# Shaping a nanobody against a Nitrospira carrier domain

How does a binder grip a surface that mixes acidic side chains, small greasy patches and exposed backbone? Each calls for different chemistry, and every polar group buried between the proteins needs a partner to replace the water it loses. That is the problem posed by this site on a carrier domain-containing protein from Nitrospira sp.

The structures are predictions, and every outcome comes from comparing modelled interfaces, with nothing measured.

Target sequence: MPSKDDLTRAILQIIGETLVAKDLTAQGLELDSPVDSSLGLDSLDWAAVVVRIELETGIDPFAEGTIGRLKTVSDLIDLYVKAAV

Starting nanobody: QVQLQESGGGLVQAGGSLRLSCAASEHTDSVNTVGWFRQAPGKEREFVAAINWRGGFAYYADSVKGRFTISRDNAKRTQYLQMSSLKPEDTAVYYCAASLSRREPGREGEYDYWGQGTQVTVSS

Predicted structure:
């Protein structure tokens, strides 16, 4: 039903824009990129990414409390896809 | 309480286009998602499209993706479904709906408010 491809593109674009806004390259951004400081984004940056995704999509996968550890961008995207389906 | 009113339904030839509108009453501040469902005779009501009211991200059923476009005008409290390349299998009663939920925009059980429906008939 909801397009996994559309959510993937939107979330990658948000992450990429966050990188560029900090004068970092988005060139190495991939689905298996780690959700940590490896790309140059600190924990506040990742929180801002999550806020932007919610504002754009209207999906809040964290509303029911607990979230397991997210390791990759793919894990983050899958969290939103699951909440949208 | 939100009241929804569809308009724009009618008869159209296959390959044609039609634009549906759905106007909402006052008190839409808590609405998160607005969308369209349709029901053909003898079938269950099925998801067509939804849009996040504030952010504008759209969700589509596979059967309409690329042919239908959902949009909204927050100032007018109105959502639109532009239907193009219409096929006879698109014939149905189309319902607009609104949801307070932040999950599963394609699941009809997540929708809190419903319009009365407007008939779309696509002839071959």
């Amino acid at each position: 039903m909801p397009s996994k491809d559309d959510l993937t593109r939107a979330i990658l674009q948000i992450i990429g824009e966050t990188l560029v806004a900090k004068d970092l390259t988005a060139q190495g951004l991939e689905l298996d990129s780690p959700v940590d400081s490896s790309l140059g984004l600190d924990s506040l940056d990742w929180a801002a990414v999550v806020v932007r995704i919610e504002l754009e999509t209207g999906i809040d996968p964290f509303a029911e409390g607990t979230i397991g550890r997210l390791k990759t961008v793919s894990d983050l995207i899958d969290l939103y896809v699951k909440a949208a389906v | 309480q939100v009241q929804l009113q569809e308009s724009g339904g009618g008869l159209v030839q296959a390959g044609g286009s039609l634009r549906l509108s759905c106007a909402a009453s006052e008190h839409t501040d808590s609405v998160n998602t607005v969308g369209w469902f349709r029901q053909a005779p003898g079938k269950e009501r099925e998801f067509v499209a939804a849009i996040n009211w504030r952010g504008g991200f759209a969700y589509y059923a596979d059967s309409v993706k690329g042919r239908f476009t959902i949009s909204r005008d927050n100032a007018k409290r109105t959502q639109y479904l532009q239907m193009s390349s219409l096929k006879p299998e698109d014939t149905a009663v189309y319902y607009c709906a609104a949801s307070l939920s932040r999950r599963e925009p394609g699941r009809e059980g997540e929708y809190d408010y419903w319009g009365q429906g407007t008939q779309v008939t696509v002839s071959s």

Residues are numbered sequentially along each chain, without an antibody numbering scheme. Each trial makes one substitution in the best design so far and is judged against it.

## Trial 1: R54Y

What's the predicted verdict on R54Y? Strongly unfavourable, with much weaker binding. The nanobody's Arg54, in the CDR2 loop, only grazes the target's Leu55, yet with tyrosine the model finds no reliable placement for the binder. So light a contact does not explain the loss.

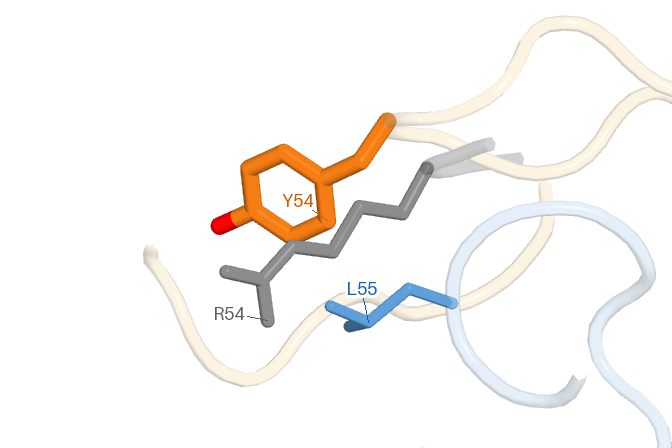
R54Y beside the target's Leu55, with the old side chain gray, the new one orange and target residues blue. Only one of the repeated predictions is pictured each time, with dashes for its possible hydrogen bonds; a bond that most other predictions lack is treated as absent in the text.

## Trial 2: G55R

Good or bad for predicted binding: G55R? Very bad. Gly55 in CDR2 brushes the target's Leu55 and Glu56, whereas the arginine variant has no trustworthy pose. The loop may need glycine's tiny size or its freedom to adopt unusual backbone angles.

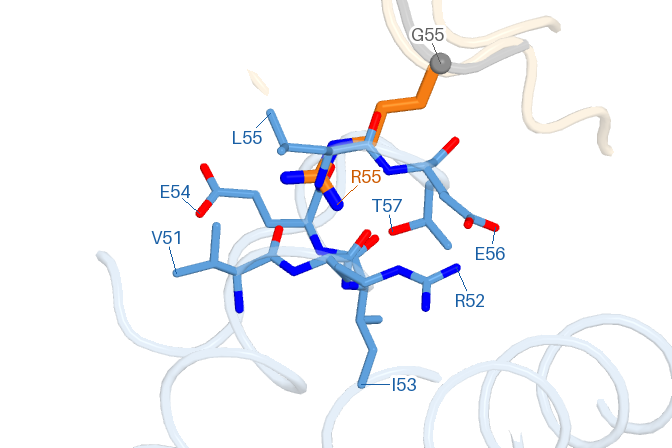
G55R laid onto the earlier design's pose, near target residues including Leu55 and Glu56.

## Trial 3: F57W

Is the F57W variant a weaker or stronger partner for the target? Much weaker, the model suggests. Phe57 in CDR2 rests against the target's Asp6, Leu7, Ala10 and Thr57, and its backbone hydrogen-bonds to that of Glu56. Tryptophan leaves the docking uncertain, perhaps because its larger ring cannot fit between these helices.

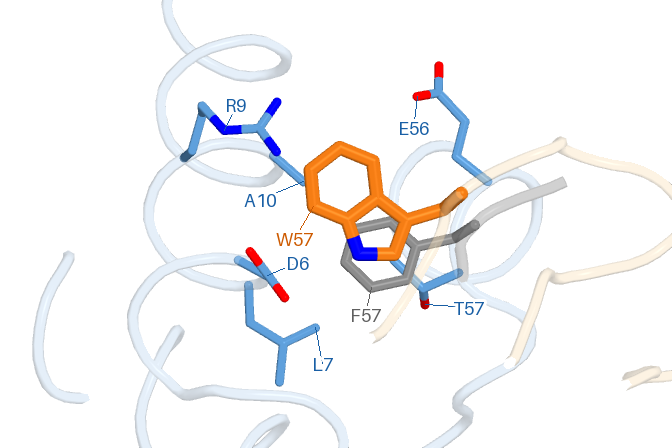
F57W with target residues including Asp6, Leu7, Ala10 and Thr57.

## Trial 4: R103L

Is R103L likely to strengthen binding? No, it is predicted to weaken it greatly. Arg103 in CDR3 lies against the target's Ala83, and no convincing complex forms with leucine. That contact alone explains little, but losing a positive charge near an acidic surface could matter.

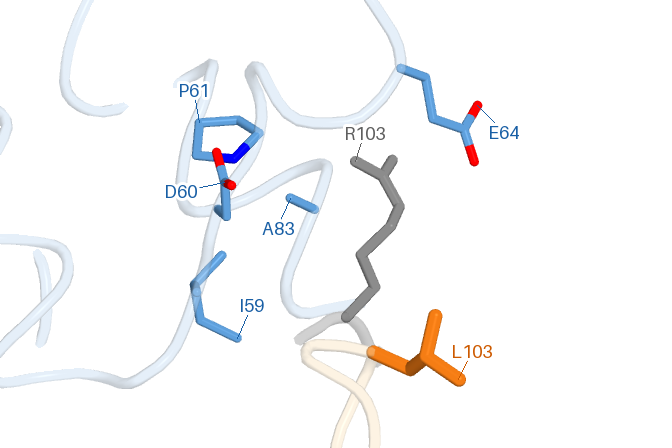
R103L laid onto the earlier design's pose, near the target's Asp60, Glu64 and Ala83.

## Trial 5: R102K

What's the verdict on R102K? Favourable: predicted binding improves. Arg102 in CDR3 forms salt bridges with the target's Glu54 and Asp60. Lysine gives up the Asp60 bridge but keeps the one to Glu54, along with packing and a backbone hydrogen bond at Asp60.

It also settles against Glu54 and Ile59, while the binder's Asn32 gains packing with the target's Gly58. The slimmer cation may simply fit better. R102K is carried forward.

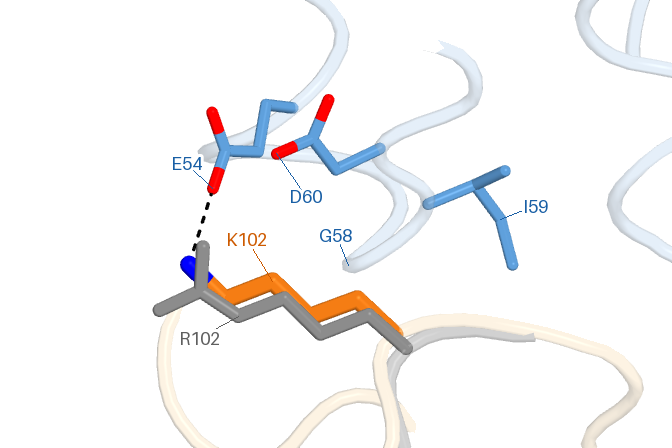
R102K with the target's Glu54, Gly58, Ile59 and Asp60.

## Trial 6: G55A

Good or bad for binding: G55A? Very bad, by prediction. The binder's Gly55 now makes a backbone hydrogen bond with the target's Leu55, and alanine leaves no dependable pose. Since even a methyl group fares as poorly as arginine, the position probably has no tolerance for a side chain.

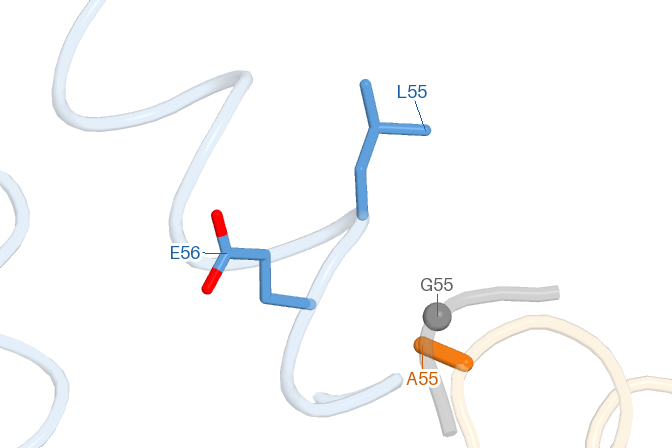
G55A beside the target's Leu55 and Glu56.

## Trial 7: Y59N

Is the Y59N variant a weaker or stronger partner? Far weaker, it appears from the model. Tyr59 in CDR2 sits against the target's Pro2 and Ile59 and hydrogen-bonds to the backbone of Thr57. With asparagine the binder cannot be placed with confidence, plausibly because a short amide can neither cover the nonpolar patch nor reach that backbone.

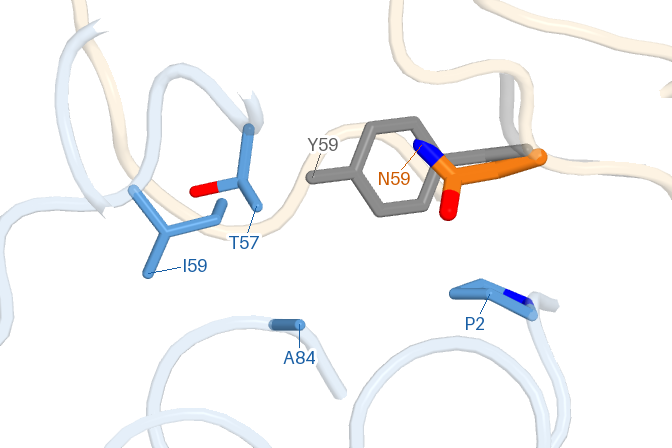
Y59N laid onto the earlier design's pose, near the target's Pro2, Thr57 and Ile59.

## Trial 8: N32S

Is N32S likely to strengthen binding? No, it probably weakens it, according to the model. Asn32 in CDR1 nestles against the target's Gly58 and hydrogen-bonds to its backbone. Serine only skims Gly58, so although it is polar, it seems too short to make the bond.

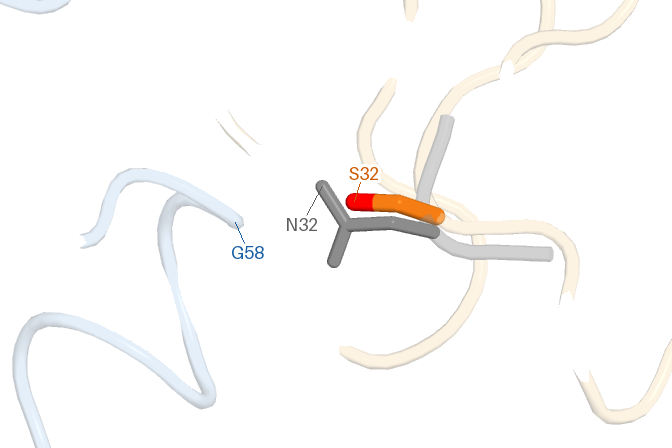
N32S beside the target's Gly58.

## Trial 9: E104G

What's the verdict on E104G? Favourable, with stronger binding predicted. Glu104 in CDR3 touches the target's Val85 and makes a backbone hydrogen bond with Ala83, and glycine keeps only that bond.

Elsewhere, the binder's Arg103 gains a salt bridge to the target's Glu64, and Arg107 meets Val85 through packing and a hydrogen bond to its backbone. The binder's Asn52 loses hydrogen bonds to the backbone of the target's Leu55 and Glu56. Removing a negative charge and loosening CDR3 may let the arginines find their partners. E104G joins R102K in the best design so far.

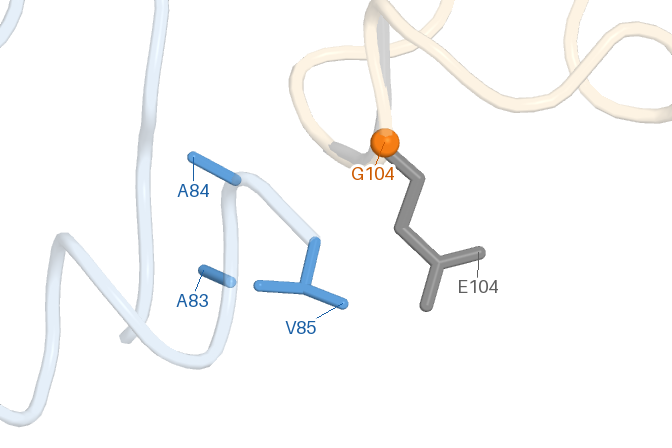
E104G with the target's Ala83, Ala84 and Val85.

## Trial 10: R103Y

Good or bad for predicted binding: R103Y? Bad. Tyrosine lies against the target's Glu64 and Ala83 just as arginine does, but it cannot form the salt bridge to Glu64. As with leucine, the missing charge is a likely cause.

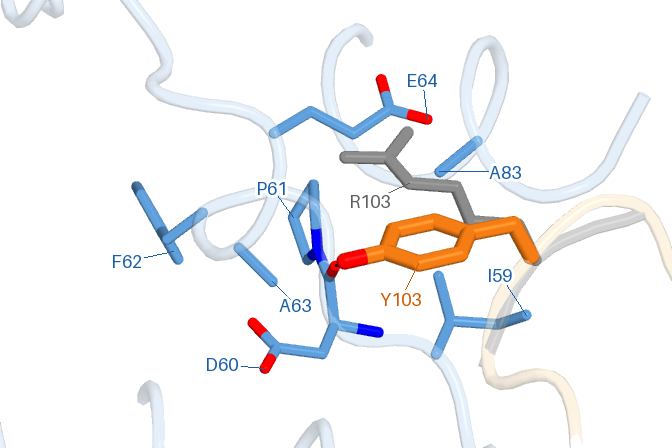
R103Y with target residues including Glu64 and Ala83.

## Trial 11: P105L

Is the P105L variant a weaker or stronger partner? Much weaker, as modelled. Pro105 in CDR3 fits against the target's Ile59 and Ala84, and leucine trades that packing for a backbone hydrogen bond with Ala84.

The binder's Asn52 regains its bonds to the target's Leu55 and Glu56, and Lys102 regains packing with Glu54, but these do not compensate. Proline's compact ring probably both fills the space and holds the loop in shape.

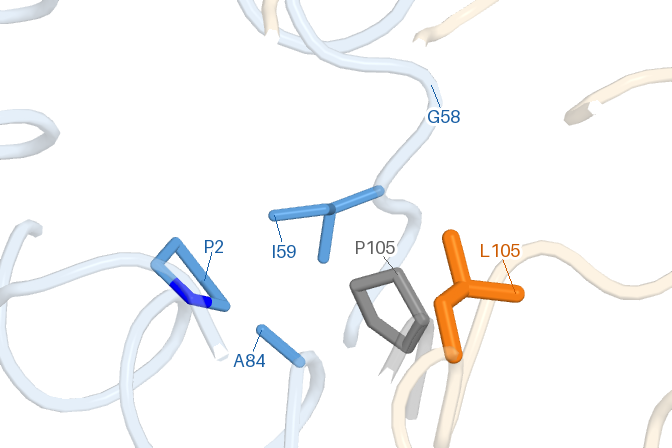
P105L with target residues including Ile59 and Ala84.

## Trial 12: N32L

Is N32L likely to strengthen binding? No, a large loss is predicted. Leucine is close to asparagine in size, but its side chain cannot hydrogen-bond to the backbone of the target's Gly58, and no credible pose emerges. Together with serine, it suggests a need for both reach and polarity.

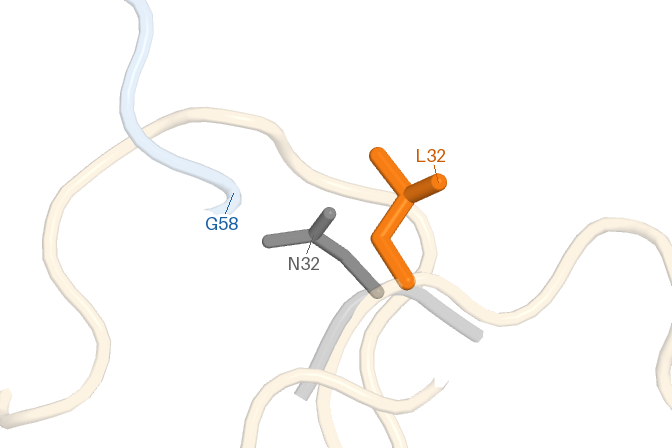
N32L beside the target's Gly58.

## Trial 13: F57D

What's the predicted verdict on F57D? Strongly unfavourable. Aspartate removes the ring that covers the target's Leu7, Ala10 and Thr57 and brings a negative charge near Asp6, leaving the complex poorly defined. Given the tryptophan result, this spot seems to want a nonpolar group of about phenylalanine's size.

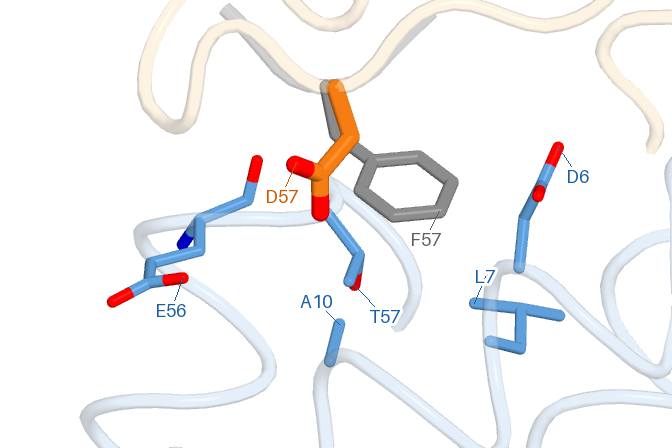
F57D laid onto the earlier design's pose, near the target's Asp6, Leu7, Ala10 and Thr57.

## Trial 14: P105Y

Good or bad for predicted binding: P105Y? Very bad. Where proline tucks against the target's Ile59 and Ala84, tyrosine yields no settled arrangement. Like leucine, it adds bulk and releases proline's backbone constraint, and either could be responsible.

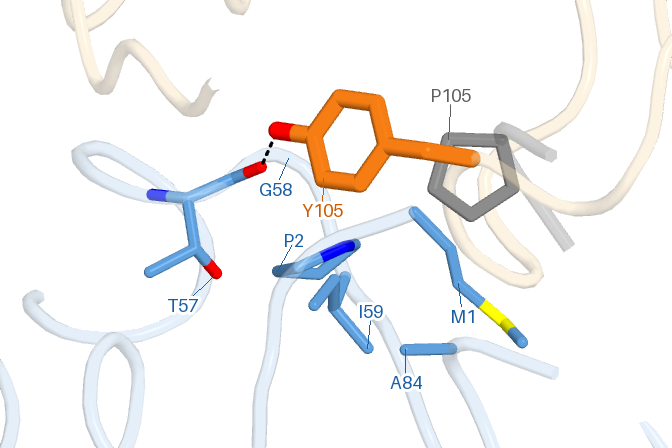
P105Y with target residues including Ile59 and Ala84.

## Trial 15: K102S

Is the K102S variant a weaker or stronger partner? Far weaker, the prediction indicates. Serine has neither the charge for lysine's salt bridge to the target's Glu54 nor the length to lie along Asp60, and the docking becomes unreliable. Arginine and lysine both support a pose, which points to a need for a long cation.

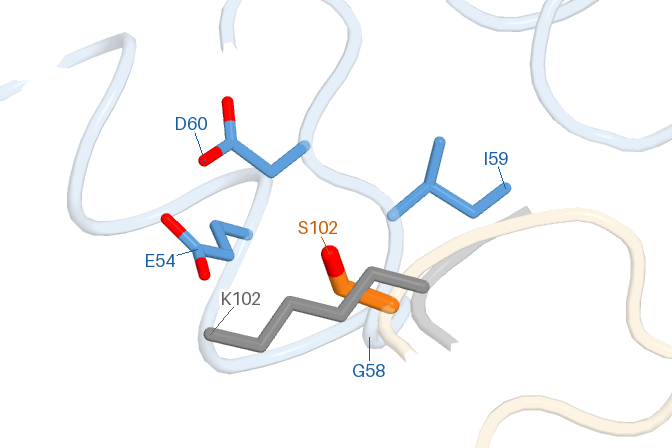
K102S with the target's Glu54, Gly58, Ile59 and Asp60.

## Trial 16: R103K

Is R103K likely to strengthen binding? No, it is predicted to be about neutral. Lysine loses arginine's salt bridge to the target's Glu64 and makes only glancing contact with Ile59, Glu64 and Ala83. Since leucine and tyrosine both do harm, positive charge may matter more than this particular bridge. The best design so far keeps Arg103.

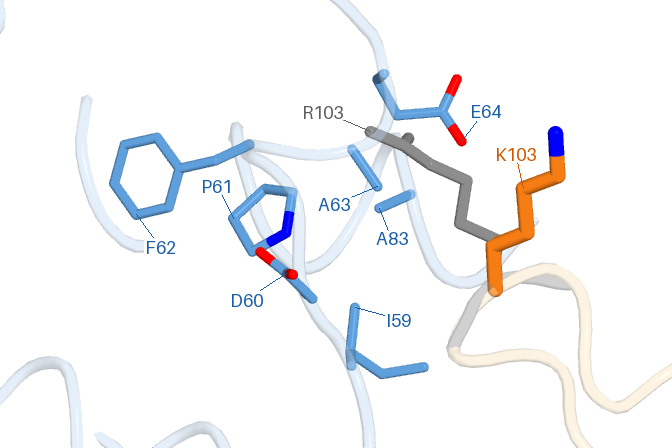
R103K with target residues including Ile59, Glu64 and Ala83.

## Trial 17: N52S

What's the verdict on N52S? Favourable: modelled binding improves. Asn52 in CDR2 leans on the target's Thr57 and Gly58. Serine keeps the Thr57 contact, gives up Gly58 and hydrogen-bonds to the backbone of Glu56.

The binder's Phe57 loses its own backbone bond to Glu56, while framework Phe47 gains contact with the target's Met1 and Lys102 with Glu54. A small hydroxyl may suit this helix end better than an amide. N52S is kept alongside R102K + E104G.

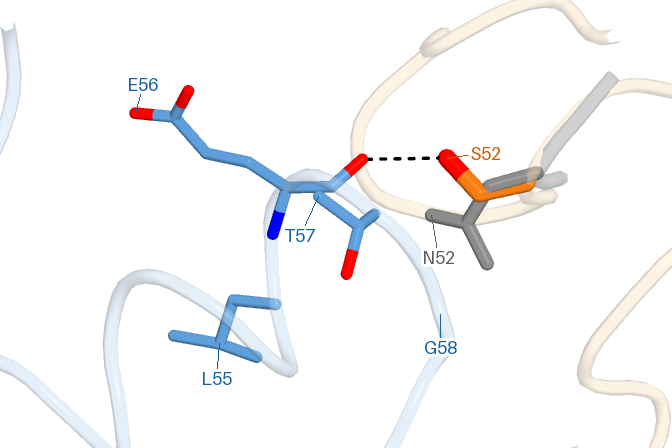
N52S with the target's Leu55, Glu56, Thr57 and Gly58.

## Trial 18: Y59F

Good or bad for predicted binding: Y59F? Bad. Phenylalanine preserves the packing with the target's Pro2 and Ile59 but lacks the hydroxyl that bonds to the backbone of Thr57. The binder's Phe57 recovers its backbone bond to Glu56 and Arg103 its contact with Ala83, without making up the loss. Asparagine's larger setback suggests that ring and hydroxyl both contribute.

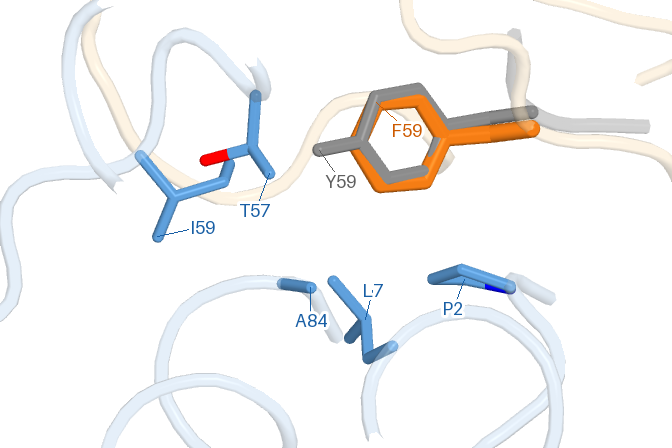
Y59F with target residues including Pro2, Thr57 and Ile59.

## The resulting design

The best design overall carries N52S + R102K + E104G. It is predicted to bind far better than the starting nanobody, though the model is only moderately confident of its interface.

Final nanobody: QVQLQESGGGLVQAGGSLRLSCAASEHTDSVNTVGWFRQAPGKEREFVAAISWRGGFAYYADSVKGRFTISRDNAKRTQYLQMSSLKPEDTAVYYCAASLSKRGPGREGEYDYWGQGTQVTVSS

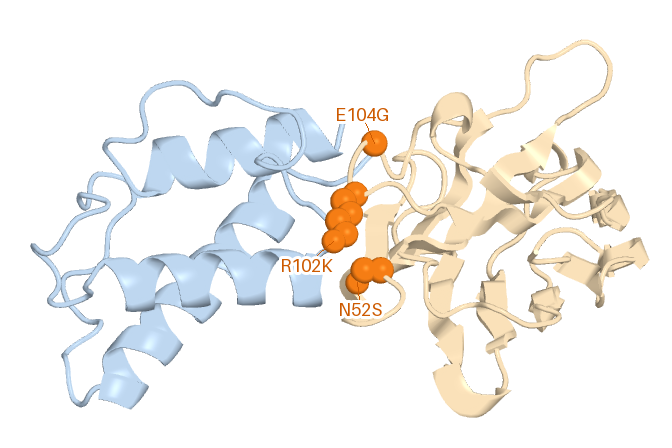
The whole final complex, with the target pale blue, the binder pale orange and the side chains that differ from the start as orange spheres.

## What this target wants from a binder

For the target's nonpolar patches, the predictions favor closely fitted rings: Phe57 against Leu7 and Ala10, Tyr59 against Pro2 and Ile59, and Pro105 against Ile59 and Ala84. Along its exposed backbone from Leu55 to Gly58, they favor hydrogen bonds from the binder's Asn32, Ser52, the Tyr59 hydroxyl and the Gly55 backbone.

Facing the acidic Glu54, Asp60 and Glu64, they favor lysine at binder position 102 and arginine or lysine at 103. Glycine is preferred to glutamate at 104, apparently helping Arg107 reach the target's Val85. Framework Phe47 and Lys65 also meet the target's Met1 and Asp6, respectively, but remain untested.

The predictions argue against a side chain at binder position 55, extra bulk at 57 or 105, an acid at 57, uncharged residues at 102 or 103, tyrosine in place of Arg54, and losing the hydrogen bonds made by Asn32 or Tyr59.